Mutating an antibody against a Microbacterium DUF3263 protein

The target is a DUF3263 domain-containing protein from Microbacterium, possibly just one domain of it. The site is mostly helical, and the binder is an antibody Fv.

Target: MPLTDRDRAILDFEAEWRRHAGAKEEAIRADLALSPARYYQLLGRLIDTTEAQEHDPMLVKRLRRVRDERLATQSRHASPR

Starting design: VH: QVQLLESGAELARPGASVKLSCKASGYTFSTYAMQWVRQRPGQGLEWIGAILPFNGIIRYSQKFKGKATLTADTSSSTASMQLSSLASEDSAVYYCARITSLSGYWGQGTSVTVSS VL: DIQMTQSPSSLSASLGGKVTITCKANQDISKLVAWYQHKPGKGPRLLIYYTSNLGSGISSRFSGSGSGRDYSFSISNLEPEDAATYYCLQDYSAIRTFGGGTKLEIK

In silico complex, binder last:
Amino acid sequence: MPLTDRDRAILDFEAEWRRHAGAKEEAIRADLALSPARYYQLLGRLIDTTEAQEHDPMLVKRLRRVRDERLATQSRHASPR
Amino acid sequence: QVQLLESGAELARPGASVKLSCKASGYTFSTYAMQWVRQRPGQGLEWIGAILPFNGIIRYSQKFKGKATLTADTSSSTASMQLSSLASEDSAVYYCARITSLSGYWGQGTSVTVSS
Amino acid sequence: DIQMTQSPSSLSASLGGKVTITCKANQDISKLVAWYQHKPGKGPRLLIYYTSNLGSGISSRFSGSGSGRDYSFSISNLEPEDAATYYCLQDYSAIRTFGGGTKLEIK
Repeated sequence: MPLTDRDRAILDFEAEWRRHAGAKEEAIRADLALSPARYYQLLGRLIDTTEAQEHDPMLVKRLRRVRDERLATQSRHASPR
Repeated sequence: QVQLLESGAELARPGASVKLSCKASGYTFSTYAMQWVRQRPGQGLEWIGAILPFNGIIRYSQKFKGKATLTADTSSSTASMQLSSLASEDSAVYYCARITSLSGYWGQGTSVTVSS
Repeated sequence: DIQMTQSPSSLSASLGGKVTITCKANQDISKLVAWYQHKPGKGPRLLIYYTSNLGSGISSRFSGSGSGRDYSFSISNLEPEDAATYYCLQDYSAIRTFGGGTKLEIK
């Protein structure tokens, strides 16, 4: 399915905000009119789609890598044996 | 590159209405809010309102509720503001702007003159 | 609506000098403040966003800082082209608000 305009807005916002700590949740509400919870729910589904990868391949690659590294670190830490 | 091209100068009588337009290019029009700002002669910038085209959410400064009406047409990438019940204090330069928490792109401004 | 109190309303400074302008919000705005330059006959120009980040193509002579309610903007090594009116803008709310502006003259 083609990306909706909301989908594109979420991906472009994420690409712009990746380097800013703190006020992102306020900006999500102000600029996108979404709750942060809804934003992250939608983003989480988007990064696994081919359409999002075609839209911003470097963003999607980075977000997938960060998720995968977080899971790998948790697995090593959670199994100290 | 982002460009915002505003409609031409307006001359109106008190009590009339005018509609200002702002044509956007260089980005996906529907994914960013379009905002409107005015400057009266000798005064500072006043924020009027914003419209987010992908969901139609509109916000107004309290001062401009009932004065301004914002619309957007995604098919022509054009945002519009109608000003109603014009009075002399509505004489100003009106700007459209694409403003986010991280950016701001502005049109050249449209002069509105209200005279009797 | 969030109120932004900007000071001073005007100031005059010499070439090569430095000026500092302040804005105070009536609530915490989480560093969501931008600074604009406005010259007659042109649209405003974004200088600083998110308190301290330079806008695209903006000289590092411009700088910003602050937190909470209190924010500052500075121009160093003043040039004649810096004569303009400067505004803070809060980005915390979708209903945005400008400060009252500061007119800078270069003597």

Residues are numbered sequentially along each chain. Antibody residues are marked VH or VL, and unmarked residues are the target's. The site includes helical residues from Asp5 to Trp17 and from Glu26 to Leu32, with loop residues His20 to Ala23 and Ala33. All structures and outcomes here are computed, not measured, and real binding may differ.

1. What does VH Leu52Ser/VL Arg96Lys do to the starting design? Result: A large predicted loss, with no reliable pose. Originally, VH Leu52 in CDR-H2 packs against Leu32, and VL Arg96 in CDR-L3 forms a salt bridge with Asp31. Serine offers less hydrophobic surface and lysine fewer hydrogen-bonding options, so either could be responsible.

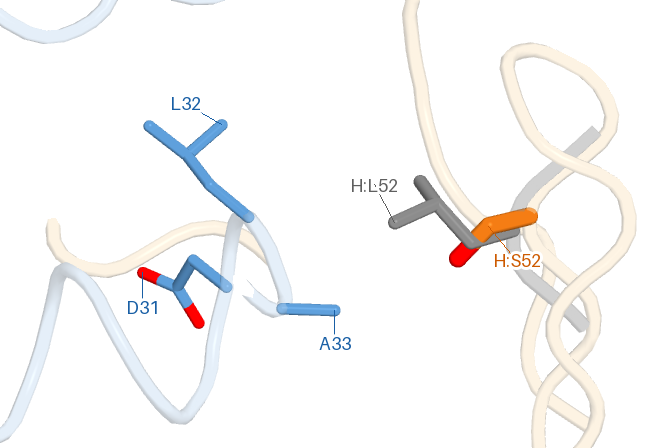
VH Leu52Ser overlaid on the earlier pose near Asp31, Leu32 and Ala33, with the old side chain gray, the new one orange and target residues blue. Throughout, dashed lines are the polar contacts of just the one model drawn; the description keeps to bonds found in a majority of the models.

2. How does VH Ser30Leu/Leu102Phe compare with the starting design? Result: It scores far below, and its placement is uncertain. VH Ser30 in CDR-H1 hydrogen-bonds to Asp5, which a leucine side chain cannot do. VH Leu102 in CDR-H3 rests against Glu16, Trp17 and His20, where a rigid ring may fit poorly. The two effects cannot be separated.

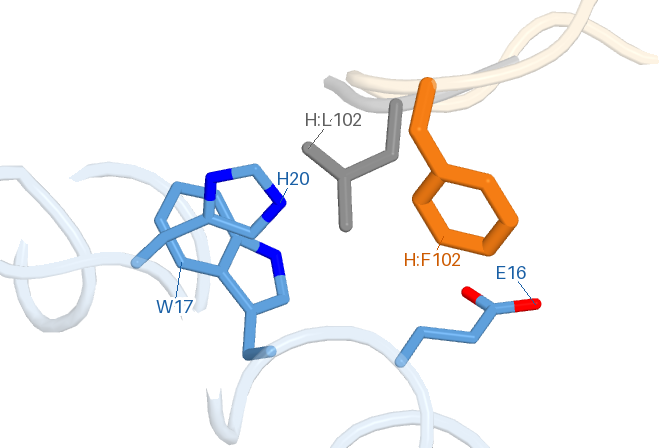
VH Leu102Phe overlaid on the earlier pose beside Glu16, Trp17 and His20.

3. What follows from VH Tyr32Ser in CDR-H1? Result: Predicted binding is improved, and this becomes the best design so far. The tyrosine only grazes Asp12 and Glu16, and serine makes no lasting contact. No new interaction explains the gain, though removing a bulky ring may let the neighboring loops settle.

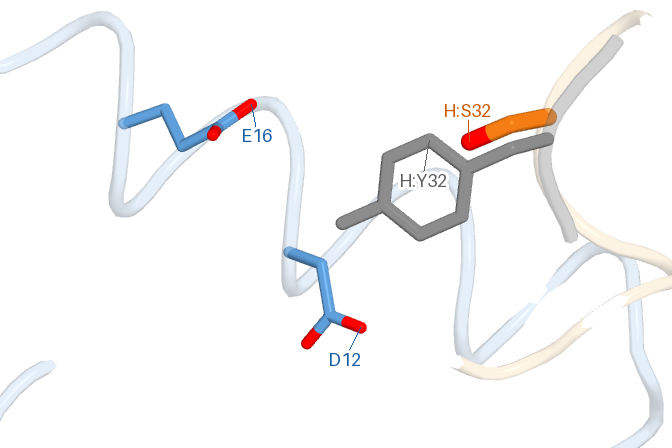
VH Tyr32Ser near Asp12 and Glu16.

4. How does VH Leu102Glu fare on this new background? Result: It is predicted to be very damaging, leaving no dependable pose. Leucine's packing on Glu16, Trp17 and His20 is probably hard to replace with a carboxylate, which is costly to bury and may repel Glu16.

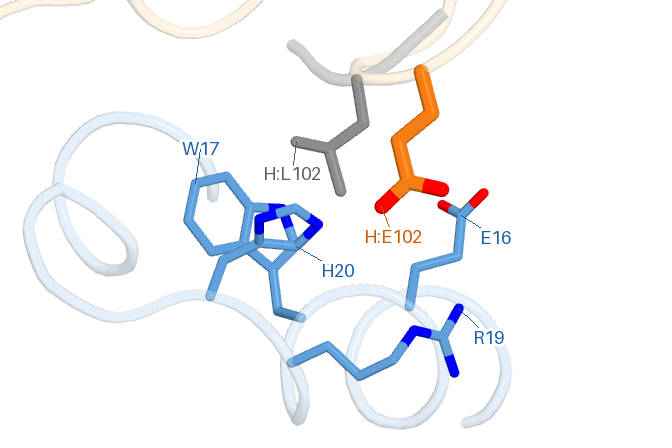
VH Leu102Glu overlaid on the earlier pose among Glu16, Trp17, Arg19 and His20.

5. What is the effect of VH Leu52Val? Result: The candidate is predicted to bind worse. Leucine packs against the target's Leu32, whereas valine only brushes it and Asp31. Both side chains are hydrophobic, so the shorter reach is the likely cause.

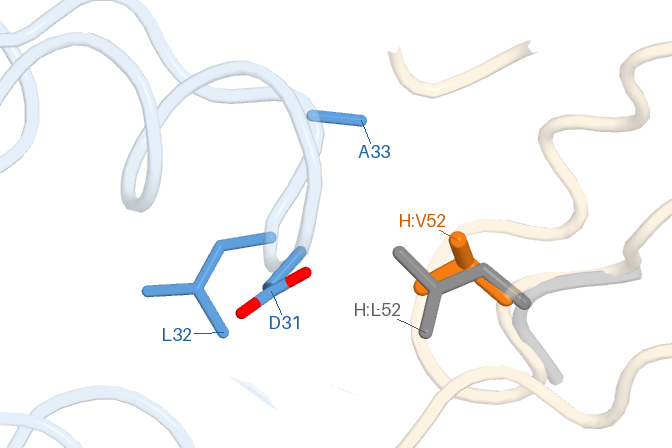
VH Leu52Val beside Asp31, Leu32 and Ala33.

6. What happens with VH Phe54Gln/Leu102Arg? Result: Predicted binding is sharply reduced, and the complex cannot be modelled with confidence. VH Phe54 in CDR-H2 lies against Asp5, Arg6 and Ala9, while VH Leu102 covers the patch around Trp17. Both hydrophobic contacts are exchanged for polar side chains, so neither can be blamed alone.

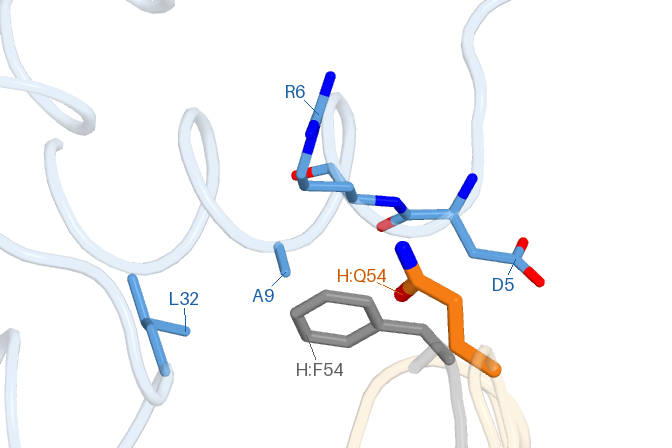
VH Phe54Gln overlaid on the earlier pose near Asp5, Arg6, Ala9 and Leu32.

7. And VH Leu102Lys by itself? Result: It scores far below the best design so far, without a trustworthy pose. Lysine could in principle pair with Glu16, yet it fails to replace leucine, as glutamate does. The patch seems to favor nonpolar packing over either charge.

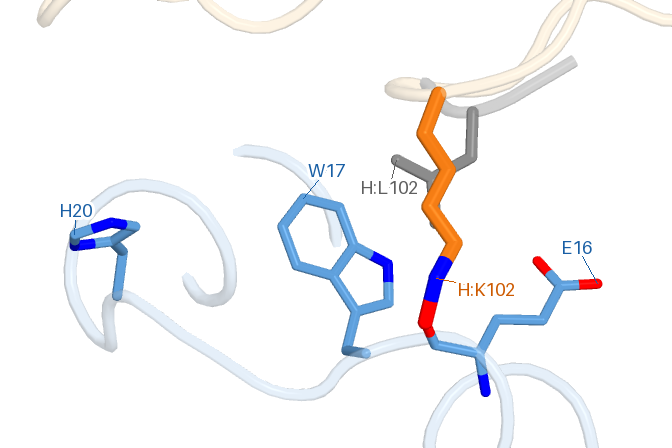
VH Leu102Lys beside Glu16, Trp17 and His20.

8. Where does VH Leu102Trp stand? Result: It brings a large predicted loss and no well-defined pose. Hydrophobic character is evidently not enough. The double ring is probably too large for the space leucine occupies against Glu16, Trp17 and His20.

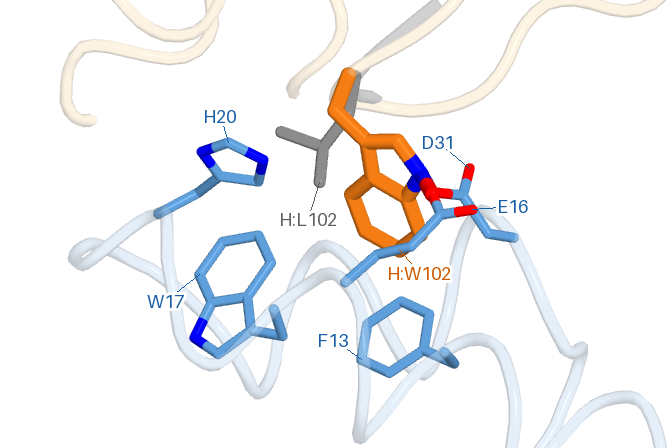
VH Leu102Trp among Phe13, Glu16, Trp17, His20 and Asp31.

9. What does VH Ser30Pro/Ile57Val do? Result: The pair is predicted to be advantageous and is carried forward. Proline gives up serine's hydrogen bond to Asp5 but still packs there, so that bond appears dispensable. In CDR-H2, valine sits against Ala33, which isoleucine hardly reaches. A stiffer CDR-H1, closer packing at Ala33 or both may contribute.

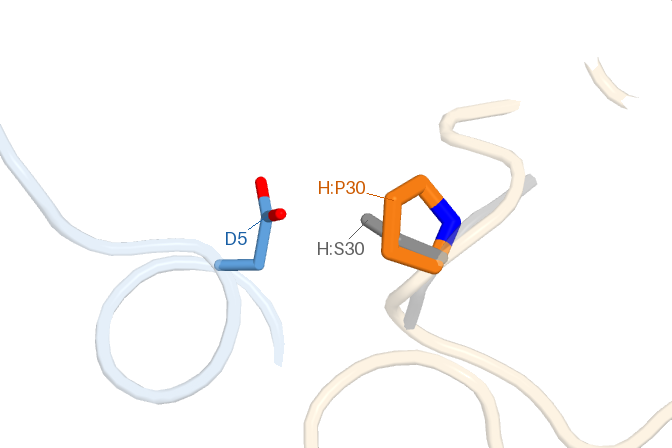
VH Ser30Pro next to Asp5.

10. How does VL Tyr92Trp in CDR-L3 compare? Result: It is predicted to bind much worse. Both rings pack on Glu26, so the contacts do not explain the drop. The extra bulk may be hard to accommodate.

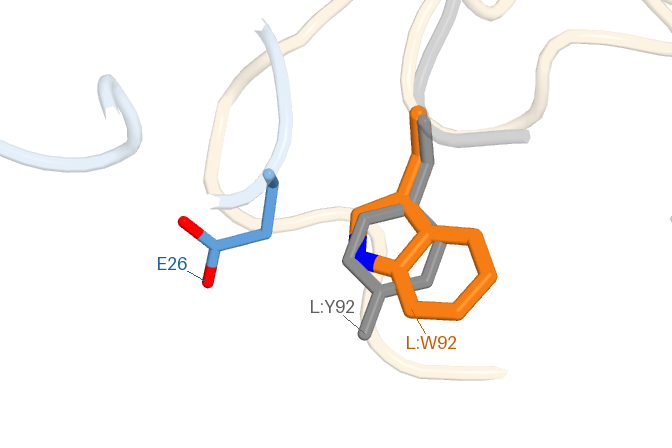
VL Tyr92Trp next to Glu26.

11. What comes of VH Ser101Ala/VL Asp91Asn? Result: A predicted gain, making this the best design so far. In CDR-H3, alanine loses serine's side-chain hydrogen bond to Asp31, keeps the backbone one and adds packing on Trp17, which VL Tyr50 no longer packs against. VL position 91 skims Ala30 before and after, but loses a negative charge facing an acidic site. Either mutation could account for the gain.

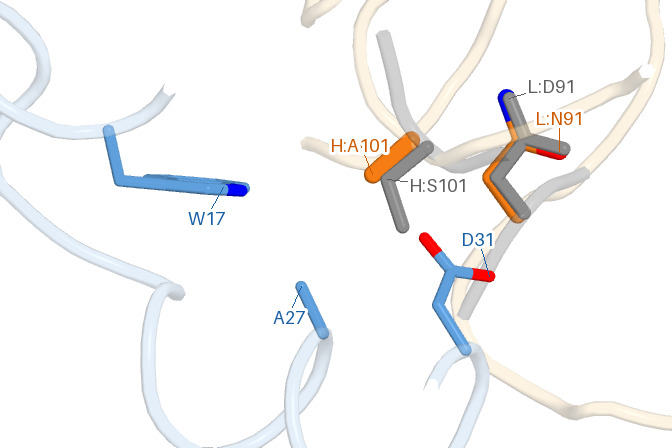
VH Ser101Ala/VL Asp91Asn with Trp17, Ala27 and Asp31.

12. How does VH Thr31Ile/Leu52Gly fare? Result: Predicted binding is reduced. In CDR-H1, threonine packs on Arg8 and Ala9, and isoleucine on Asp5 and Ala9. Glycine gives up the contact with Leu32. VH Pro53 now meets Asp31 and Leu32, and VH Thr100 meets Asp31, while VH Val57 leaves Ala33. The rearrangement may only partly replace leucine, although the isoleucine could also matter.

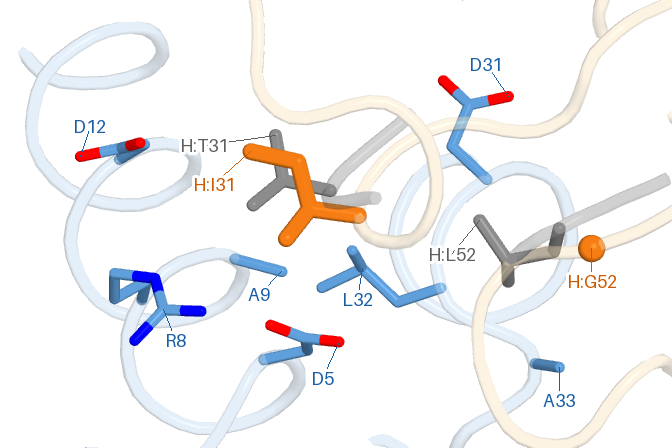
VH Thr31Ile/Leu52Gly with Asp5, Arg8, Ala9, Asp31, Leu32 and Ala33.

13. What about VH Thr100Gln/VL Tyr50Ile? Result: Predicted binding is essentially unchanged, and the pair is not kept. In CDR-H3, glutamine packs on Asp31, where threonine only grazes it and Glu16. In CDR-L2, isoleucine trades tyrosine's packing on His20 and Ala23, and its hydrogen bond to the Ala21 backbone, for contact with Trp17. VL Leu32 also gains Glu26, so gains and losses may cancel.

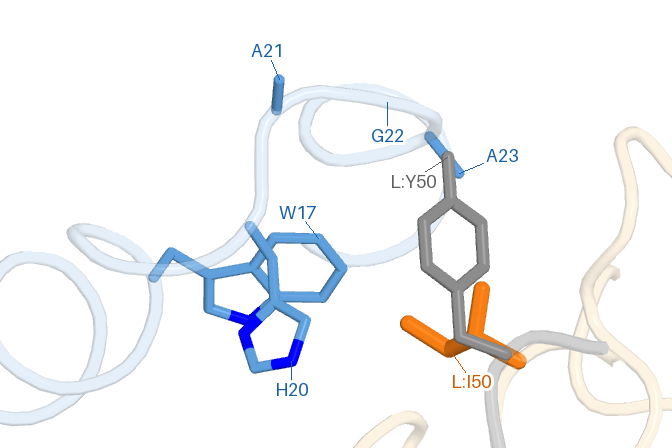
VL Tyr50Ile near Trp17, His20, Ala21, Gly22 and Ala23.

14. What is the effect of VH Ser103Asn/VL Ser93Asp? Result: It is predicted to be tolerated but no better, and is set aside. Asparagine in CDR-H3 hydrogen-bonds to Glu16, where serine has no stable contact. VL position 93 stays at the fringe of Ala30. The new bond may do little more than replace one to water.

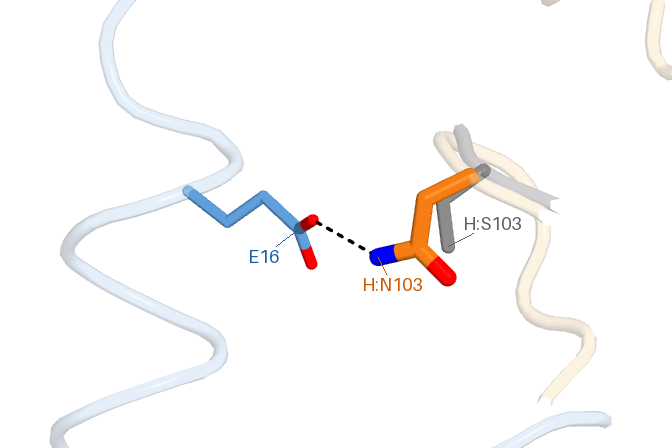
VH Ser103Asn next to Glu16.

15. How does VH Leu52Asn/VL Tyr49Trp compare? Result: It scores far below the best design so far. Asparagine only skims Asp31, Leu32 and Ala33 in place of leucine's packing, though VH Asn55 gains a hydrogen bond to the Leu32 backbone. The framework tryptophan presses on His20, which tyrosine scarcely touches, and VH Leu102 loses that contact. Disturbing either leucine's packing could explain the loss.

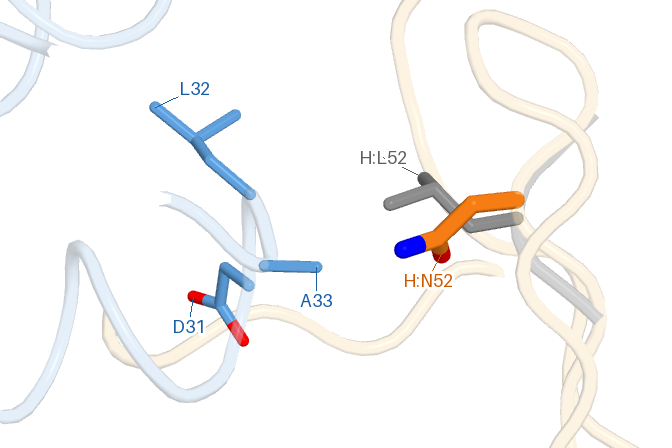
VH Leu52Asn beside Asp31, Leu32 and Ala33.

16. What follows from VH Leu102His/VL Asn91Met? Result: The pair is predicted to be strongly damaging. Histidine keeps leucine's packing on Glu16 and Trp17 and hydrogen-bonds to the Glu16 backbone, but loses His20. VH Ala101 also loses its backbone bond to Asp31. Methionine, like asparagine, only brushes Ala30. A poorly seated CDR-H3 is plausible, though neither mutation is tested alone.

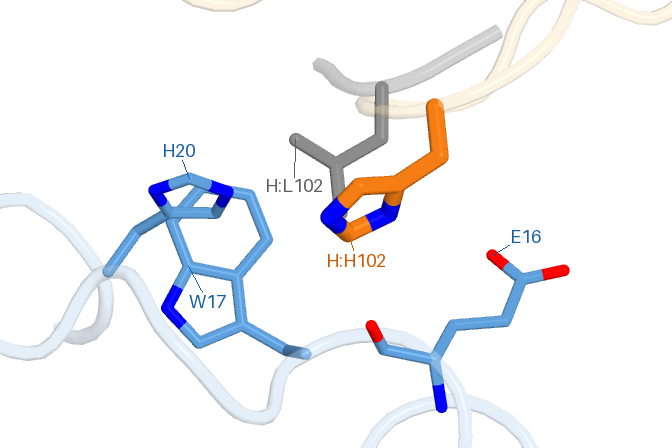
VH Leu102His beside Glu16, Trp17 and His20.

17. What does VH Thr28Gln/VL Tyr92Asp do? Result: It scores about level with the best design so far and is not adopted. In CDR-H1, threonine grazes Arg8 and Asp12, and glutamine only Arg8. Aspartate replaces tyrosine's packing on Glu26 with faint contact there and at Ala30. Unless glutamine compensates, VL position 92 seems to tolerate shrinking better than enlargement.

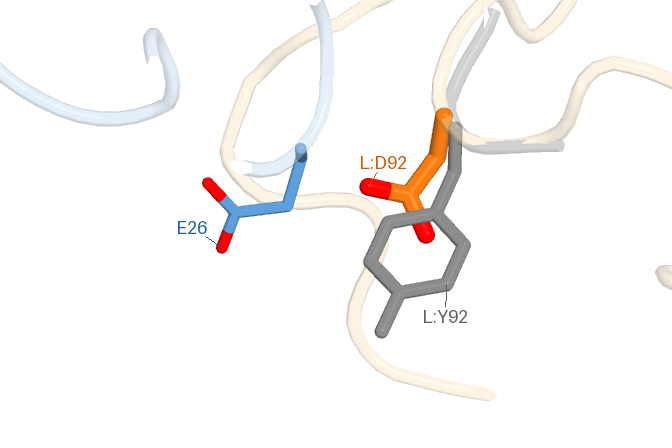
VL Tyr92Asp next to Glu26.

The best design overall is candidate 11, which carries VH Ser30Pro/Tyr32Ser/Ile57Val/Ser101Ala and VL Asp91Asn. It is predicted to bind far better than the starting design, with a confidently modelled interface.

Final design: VH: QVQLLESGAELARPGASVKLSCKASGYTFPTSAMQWVRQRPGQGLEWIGAILPFNGVIRYSQKFKGKATLTADTSSSTASMQLSSLASEDSAVYYCARITALSGYWGQGTSVTVSS VL: DIQMTQSPSSLSASLGGKVTITCKANQDISKLVAWYQHKPGKGPRLLIYYTSNLGSGISSRFSGSGSGRDYSFSISNLEPEDAATYYCLQNYSAIRTFGGGTKLEIK

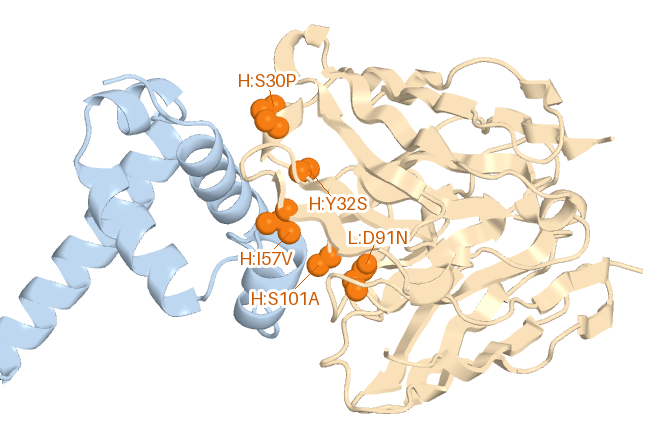
The final complex, with the target pale blue, the binder pale orange and side chains that differ from the start as orange spheres.

The predictions favor well-fitted hydrophobic side chains at two positions above all: VH Leu102 against Glu16, Trp17 and His20, and VH Leu52 against Leu32. The modelled interface also uses an aromatic VH Phe54 along Asp5, Arg6, Ala9 and Leu32, and a positive VL Arg96 paired with Asp31, though neither is mutated alone. Small residues suit VH position 32 and, as parts of pairs, VH positions 30, 57 and 101, with the last bonding to Asp31 through its backbone. VL Tyr50 and Tyr92 add contacts but appear replaceable in the combinations tried. The predictions argue against charges or rings at VH position 102, shorter or polar side chains at VH position 52, and tryptophan at VL position 92.